# Fitting a two-helix minibinder to a repeat protein

A lone tyrosine, with its broad ring and polar tip, stands out at one end of a mostly helical binding site. It belongs to our target, a tetratricopeptide repeat-containing protein from Saccharopolyspora antimicrobica.

Target sequence: MQLEEVLASQLQTLGPRDPDTLATRHSLIFLRGLTGDADVAITELEELLTERIAVLGPASPVTLTTRHSLAFFRGQTGDVTGAVSELETVLAAQREIRGDRHPDTLATQQDLEYWRDLN

Starting 64-residue minibinder: NNSSKKKKRIKLVAIAHVLYFAKQQFENYVYRKDVRGDDDDDDDDADVDVLFELLLVAIELLAD

Predicted structure:
């Protein structure tokens, strides 16, 4: 089943702001950005980030995952400073919530080091 | 050759990020099963499709 068909069904049955609808949007944006236009992905992720902050708050795990994706695409398009800024925000929240040794915290730290080395 | 090194680094970061995103989607799937006890086939198919497509992208990045 294609994710576009799933999203269309979720929009009809759950509505545009349901967490499952938003999750499908995130997956579609992410996959399209990887195989297509990263600039479009950045624009769409900024919109999704605004919605997830409004619905679940800035520290929610799904909000942080959105920032992580945004950081990746910004770095891929050459905005390394923007990528670093997003990952620093994510890392600070992950350290507070999960601690320095949690696998998600370590993964974010590793990504941050990769982008900092490109500067 | 800075251009070649930059391309290799971006490829490695892309692979790492694909795996991180796949892990997050899997954890969300497990959470929904635990909280809702939901057997809705449409939701399960979407989660499997996302994981499968992410795996294919990772394989293609490694092949390049």
């Amino acid at each position: 089943m294609q994710l576009e068909e799933v999203l269309a069904s979720q929009l009809q049955t759950l509505g545009p702001r349901d967490p499952d609808t938003l999750a499908t949007r995130h997956s579609l944006i992410f996959l399209r950005g990887l195989t297509g236009d990263a600039d479009v992905a950045i624009t769409e992720l900024e919109e999704l980030l605004t919605e997830r902050i409004a619905v679940l708050g800035p520290a929610s795990p799904v909000t942080l995952t959105t920032r992580h994706s945004l950081a990746f695409f910004r770095g891929q398009t050459g905005d390394v400073t923007g990528a670093v800024s997003e990952l620093e925000t994510v890392l600070a929240a992950q350290r507070e919530i999960r601690g320095d040794r949690h696998p998600d915290t370590l993964a974010t730290q590793q990504d941050l080091e990769y982008w900092r080395d490109l500067n | 050759n800075n251009s070649s090194k930059k391309k290799k680094r971006i490829k490695l970061v892309a692979i790492a990020h694909v795996l991180y995103f796949a892990k997050q989607q899997f954890e969300n799937y497990v959470y929904r099963k635990d909280v809702r006890g939901d057997d809705d086939d449409d939701d399960d198919d979407a989660d499997v499709d996302v994981l499968f497509e992410l795996l294919l992208v990772a394989i293609e990045l490694l092949a390049d």

Every structure and every mutation's effect here is computed, not measured. Each candidate is made from the parent, the best design so far. Residues belong to the binder unless marked as the target's.

## Along the two helices

What happens to binding with A14I, in the first helix?

Prediction: It likely stays put. Isoleucine adds hydrophobic bulk, but neither version settles into a reliable position on the target, so there are no contacts to compare. The starting design remains the parent.

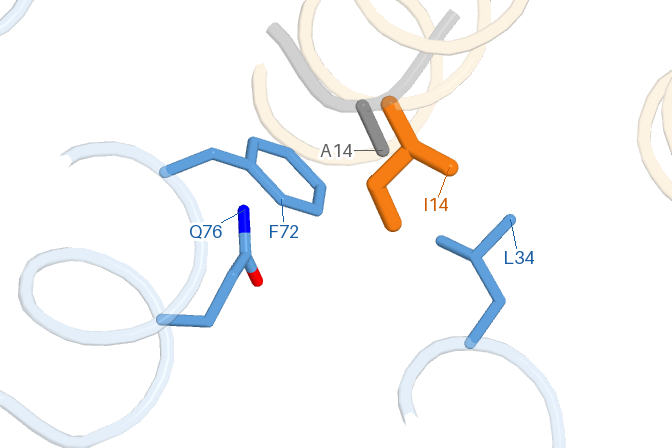
A14I near target L34, F72 and Q76, with the old side chain gray, the new one orange and target residues blue. Only one of the repeated predictions is pictured each time, with dashes for its possible hydrogen bonds; the description keeps to bonds found in a majority of the models.

True or false: V18L with Y20I makes a weaker binder.

Prediction: False; binding barely shifts. One first-helix side chain grows and the other loses its ring, yet the binder's placement stays uncertain. Neither mutation is kept.

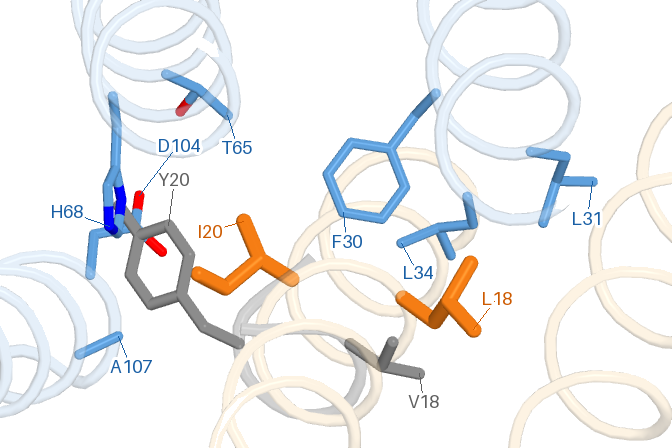
V18L and Y20I with target residues including F30, L31, T65 and H68.

Should we worry that E60K might wreck binding?

Prediction: No, it seems to leave binding alone. Reversing this second-helix charge produces no convincing complex, and the parent stands.

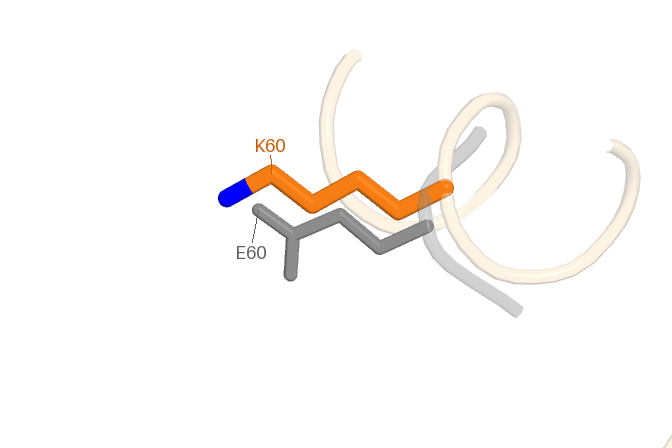
E60K, with no target residue close enough to draw.

## The first helix and the target's aromatic rings

Is the candidate with I10L and V13I a weaker or stronger partner?

Prediction: Much stronger, it appears. The binder now has a well-defined position. L10 lies against target F72, Y114 and W115, while I13 meets target F72, D111 and Y114. About a helical turn apart, these hydrophobic side chains plausibly form a ridge that suits the rings, though neither can take sole credit. Both carry forward.

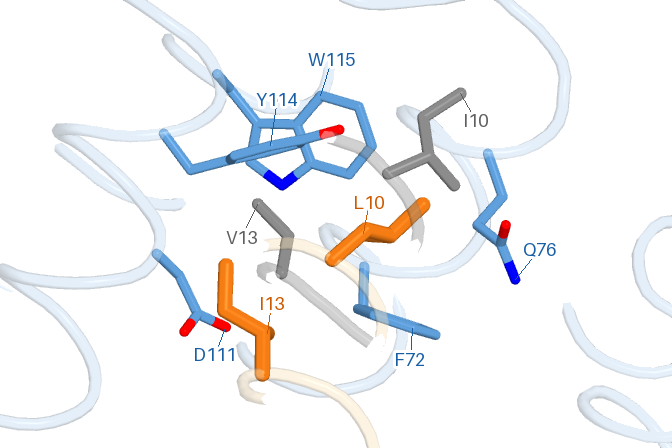
I10L and V13I with target F72, Q76, D111, Y114 and W115.

Does Q25H improve, impair or maintain binding?

Prediction: It likely improves it. Farther along the first helix, glutamine has no lasting partner, whereas histidine hydrogen-bonds to target S27. Its rigid ring may hold a nitrogen at a better angle to the serine hydroxyl. Elsewhere, A46 gains contact with target V6. This becomes the parent.

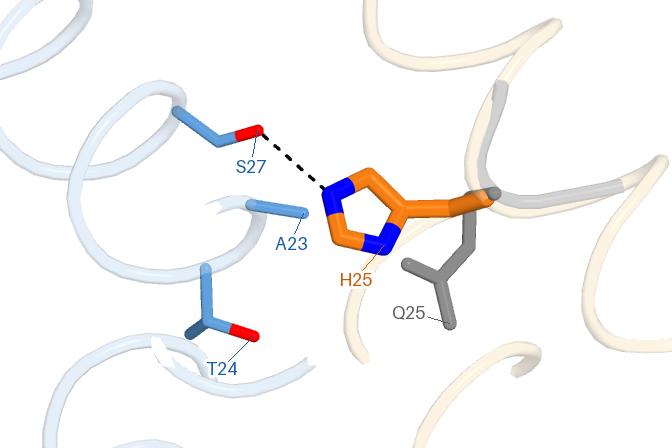
Q25H with target A23, T24 and S27.

What happens to binding with V18S?

Prediction: It likely drops sharply. In the parent, valine rests against target F30; with serine, the binder can no longer be placed reliably. A small polar side chain is probably a poor cover for that nonpolar ring. V18 stays.

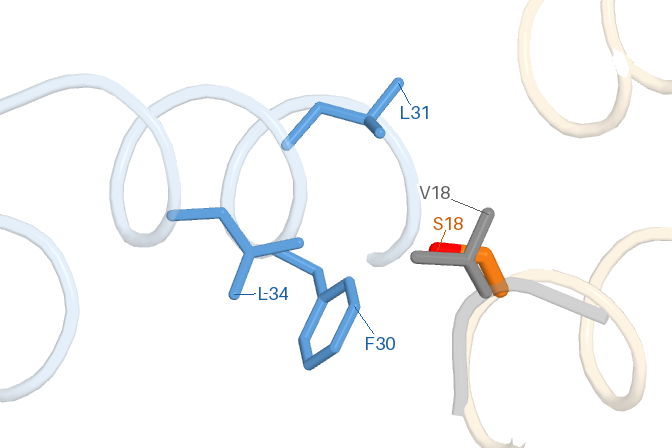
V18S with target F30, L31 and L34.

## Packing from both helices

True or false: L54M with V57I, in the second helix, weakens binding.

Prediction: True, it becomes weaker. L54 only grazes target L3 and S27, while methionine presses against both and reaches target L31. Position 57 touches target L31 either way. Meanwhile, V18 shifts from target F30 to L31, and A46 loses target V6. The bulkier pair may disturb the fit elsewhere, and it is dropped.

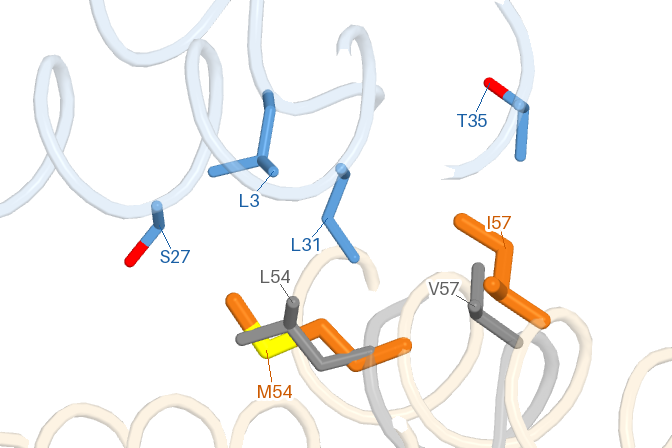
L54M and V57I with target L3, S27, L31 and T35.

Is there reason to worry about R9K with I13V?

Prediction: Yes, binding is expected to worsen greatly. Lysine preserves arginine's salt bridge to target D117 and its contact with target Y114, and valine keeps isoleucine's partners. Elsewhere, K6 loses a backbone hydrogen bond to target Y114 and A14 loses target F72, while Y20 and H25 gain target D104 and A23, respectively.

These shifts don't clearly explain so large a loss, though smaller side chains may fit the same partners less snugly. The parent stands.

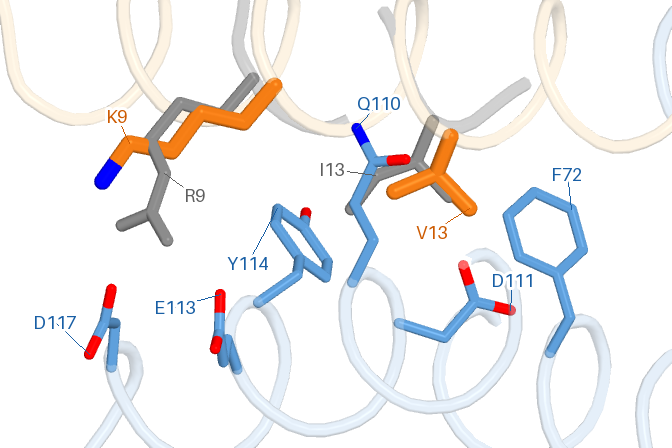
R9K and I13V with target residues including F72, D111, Y114 and D117.

Do F21H, V50Y and E53F together make a weaker or stronger partner?

Prediction: Far weaker, it appears. In the parent, first-helix F21 lies against target H26, S27 and F30. On the second helix, V50 meets target L3 and V6, and E53 contacts target M1, Q2 and L3, hydrogen-bonding to the backbone there. The candidate has no dependable placement and is discarded. Added polarity at 21 or crowding by the new rings at 50 and 53 could be responsible.

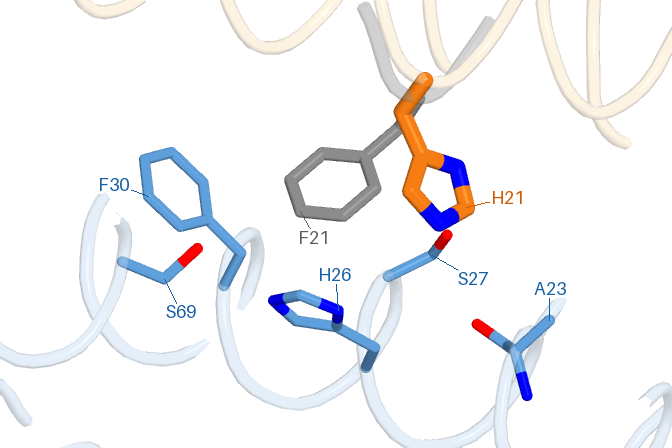
F21H, laid onto the parent's pose, with target A23, H26, S27, F30 and S69.

Would F21W alone improve, impair or maintain binding?

Prediction: It likely impairs it severely. The well-defined complex disappears again. Tryptophan is still aromatic, but its double ring may be too large for phenylalanine's place beside target H26, S27 and F30. F21 stays.

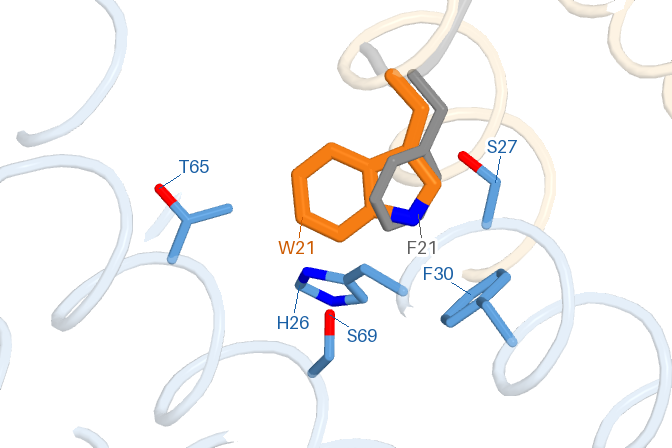
F21W with target H26, S27, F30, T65 and S69.

What does E53V do to binding?

Prediction: Probably very little. Valine keeps touching target L3 but gives up target M1, Q2 and the backbone hydrogen bonds. H25 gains target A23, and A46 loses target V6. Hydrogen bonds at a chain's end may be worth little because water competes for them. The mutation is not kept.

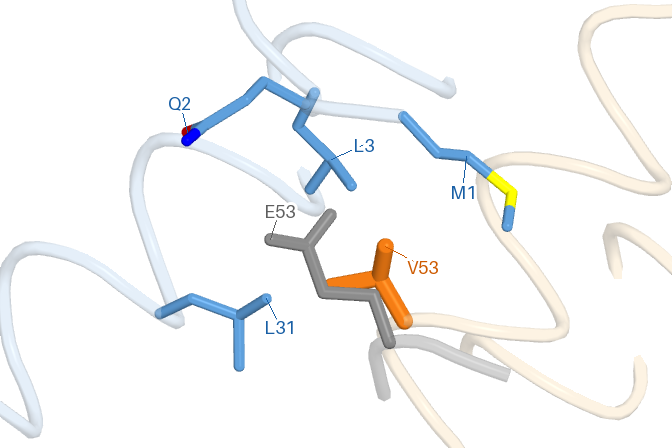
E53V with target M1, Q2, L3 and L31.

## The first helix's flanks and the interface rim

True or false: combining A14I, N28L and V48I weakens binding.

Prediction: False, it becomes stronger. I14 meets target L34 and F72 as alanine does, but offers more hydrophobic surface. L28 settles against target P19 and D20, where asparagine only brushes the latter. Position 48, on the second helix, has no stable contact either way.

Y20 gains a hydrogen bond to target T65, and H25 one to the backbone of target A23. In exchange, K6 loses its hydrogen bond to target Y114, L10 leaves target W115, and H17 leaves target F72. Fuller packing at 14 and 28 is a plausible explanation, but no mutation is isolated here. All three carry forward.

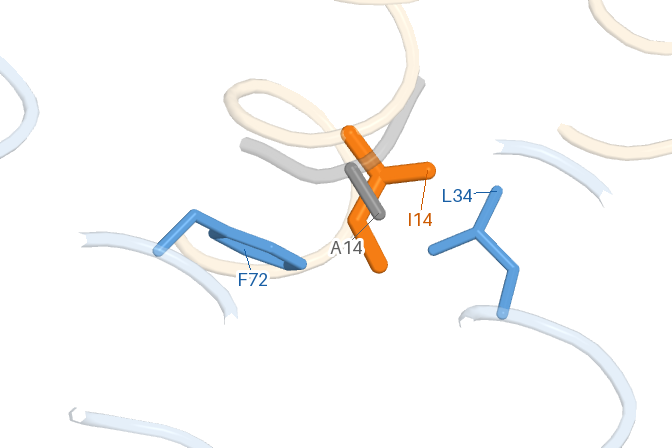
A14I with target L34 and F72.

Could L12N wreck binding?

Prediction: No, it seems to make little difference. Neither leucine nor asparagine steadily engages the target, which probably explains the tolerance for polarity. The parent keeps L12.

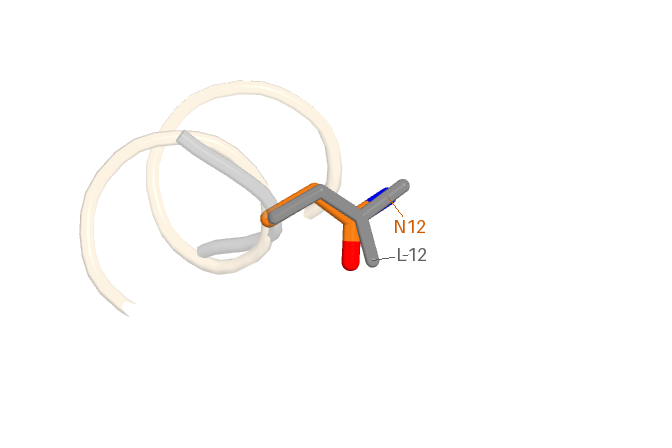
L12N, with no target residue near enough to show.

Is the Y20I candidate a weaker or stronger partner?

Prediction: Stronger, it appears. Isoleucine gives up tyrosine's hydrogen bond to target T65 but still rests against it. H17 gains a hydrogen bond to target H68 and regains target F72, while I13 reaches target Q110. Removing the ring may let the helix seat better. The same mutation made no evident difference alongside V18L, perhaps because that binder had no settled interface to refine. Here it is kept.

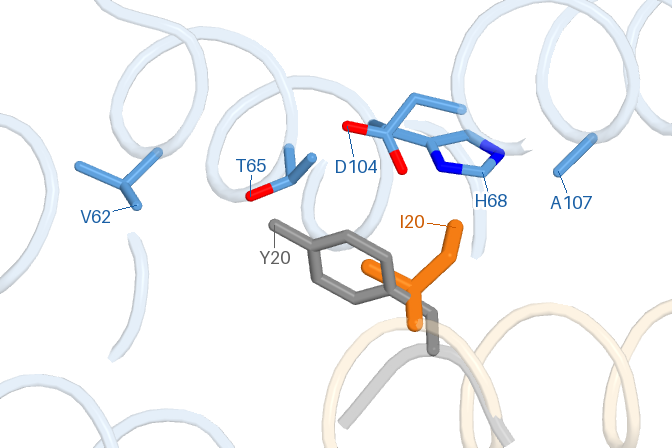
Y20I with target V62, T65, H68, D104 and A107.

Do K8R, A46D and L56S together improve, impair or maintain binding?

Prediction: They likely maintain it. Positions 8 and 56 lack persistent target contacts before and after. On the second helix, A46 skims target V6 and Q10, and aspartate meets that valine more fully, to no apparent benefit. The parent is unchanged.

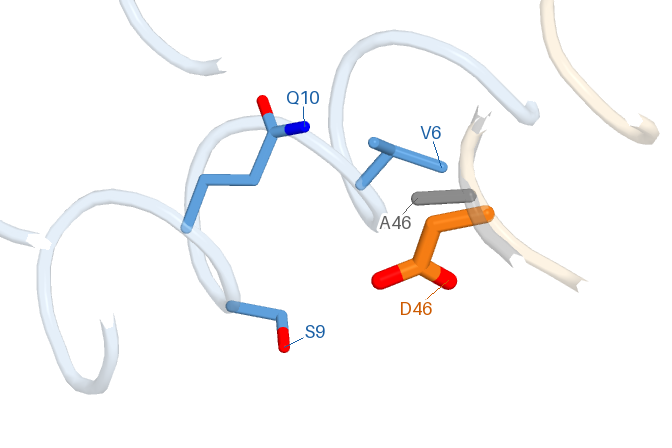
A46D with target V6, S9 and Q10.

What happens to binding with Q24E?

Prediction: It likely holds steady. Glutamine's hydrogen bond to target T65 gives way to a salt bridge with target R52 and contact with target A23. The new pairing may only repay the lost bond and the cost of pulling water off a charge. Q24 stays.

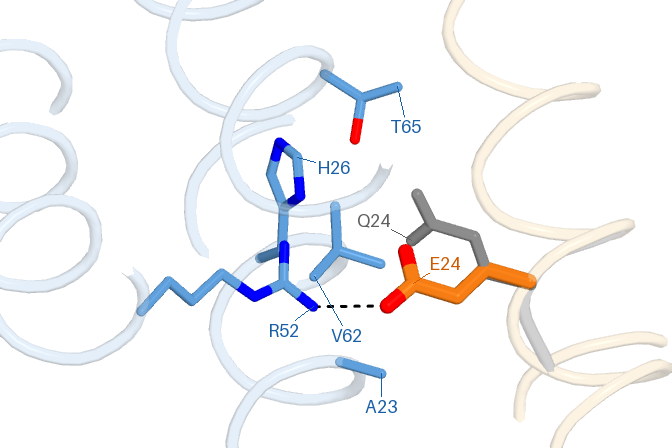
Q24E with target A23, H26, R52, V62 and T65.

## The whole interface

The best design carries I10L, V13I, A14I, Y20I, Q25H, N28L and V48I. Its interface is confidently modelled, and it is predicted to bind far better than the start.

Final sequence: NNSSKKKKRLKLIIIAHVLIFAKQHFELYVYRKDVRGDDDDDDDDADIDVLFELLLVAIELLAD

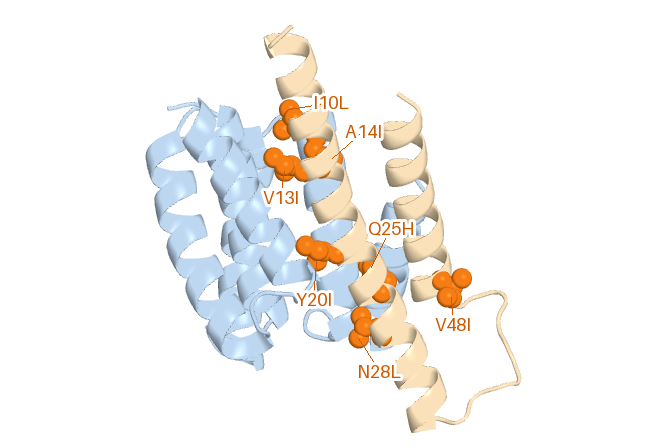
The final complex, with the target pale blue, the binder pale orange and side chains that differ from the start as orange spheres.

For this target, the predictions favor a hydrophobic stripe along the first helix. Leucine at 10 and isoleucine at 13 meet target F72 and Y114, isoleucine at 14 meets target L34 and F72, and leucine at 28 meets target P19, though these arrived in groups. Single mutations support isoleucine over tyrosine at 20, valine over serine at 18, and phenylalanine over tryptophan at 21.

Among polar residues, the predictions favor histidine at 25, bonding to target S27. The modelled interface also pairs H17 with target H68 and D111, R9 with target D117, and R32 with target D20, none tested alone. On the second helix, medium-sized hydrophobic residues at 50, 54 and 57 cover target L3, V6 and L31. Positions 8, 12, 24, 46, 53 and 56 tolerate the changes tried.

The predictions argue against a small polar residue at 18 or a larger ring at 21. They also disfavor R9K with I13V, L54M with V57I, and F21H with V50Y and E53F. Overall, they favor side chains that fit their space over those that merely touch more of the target.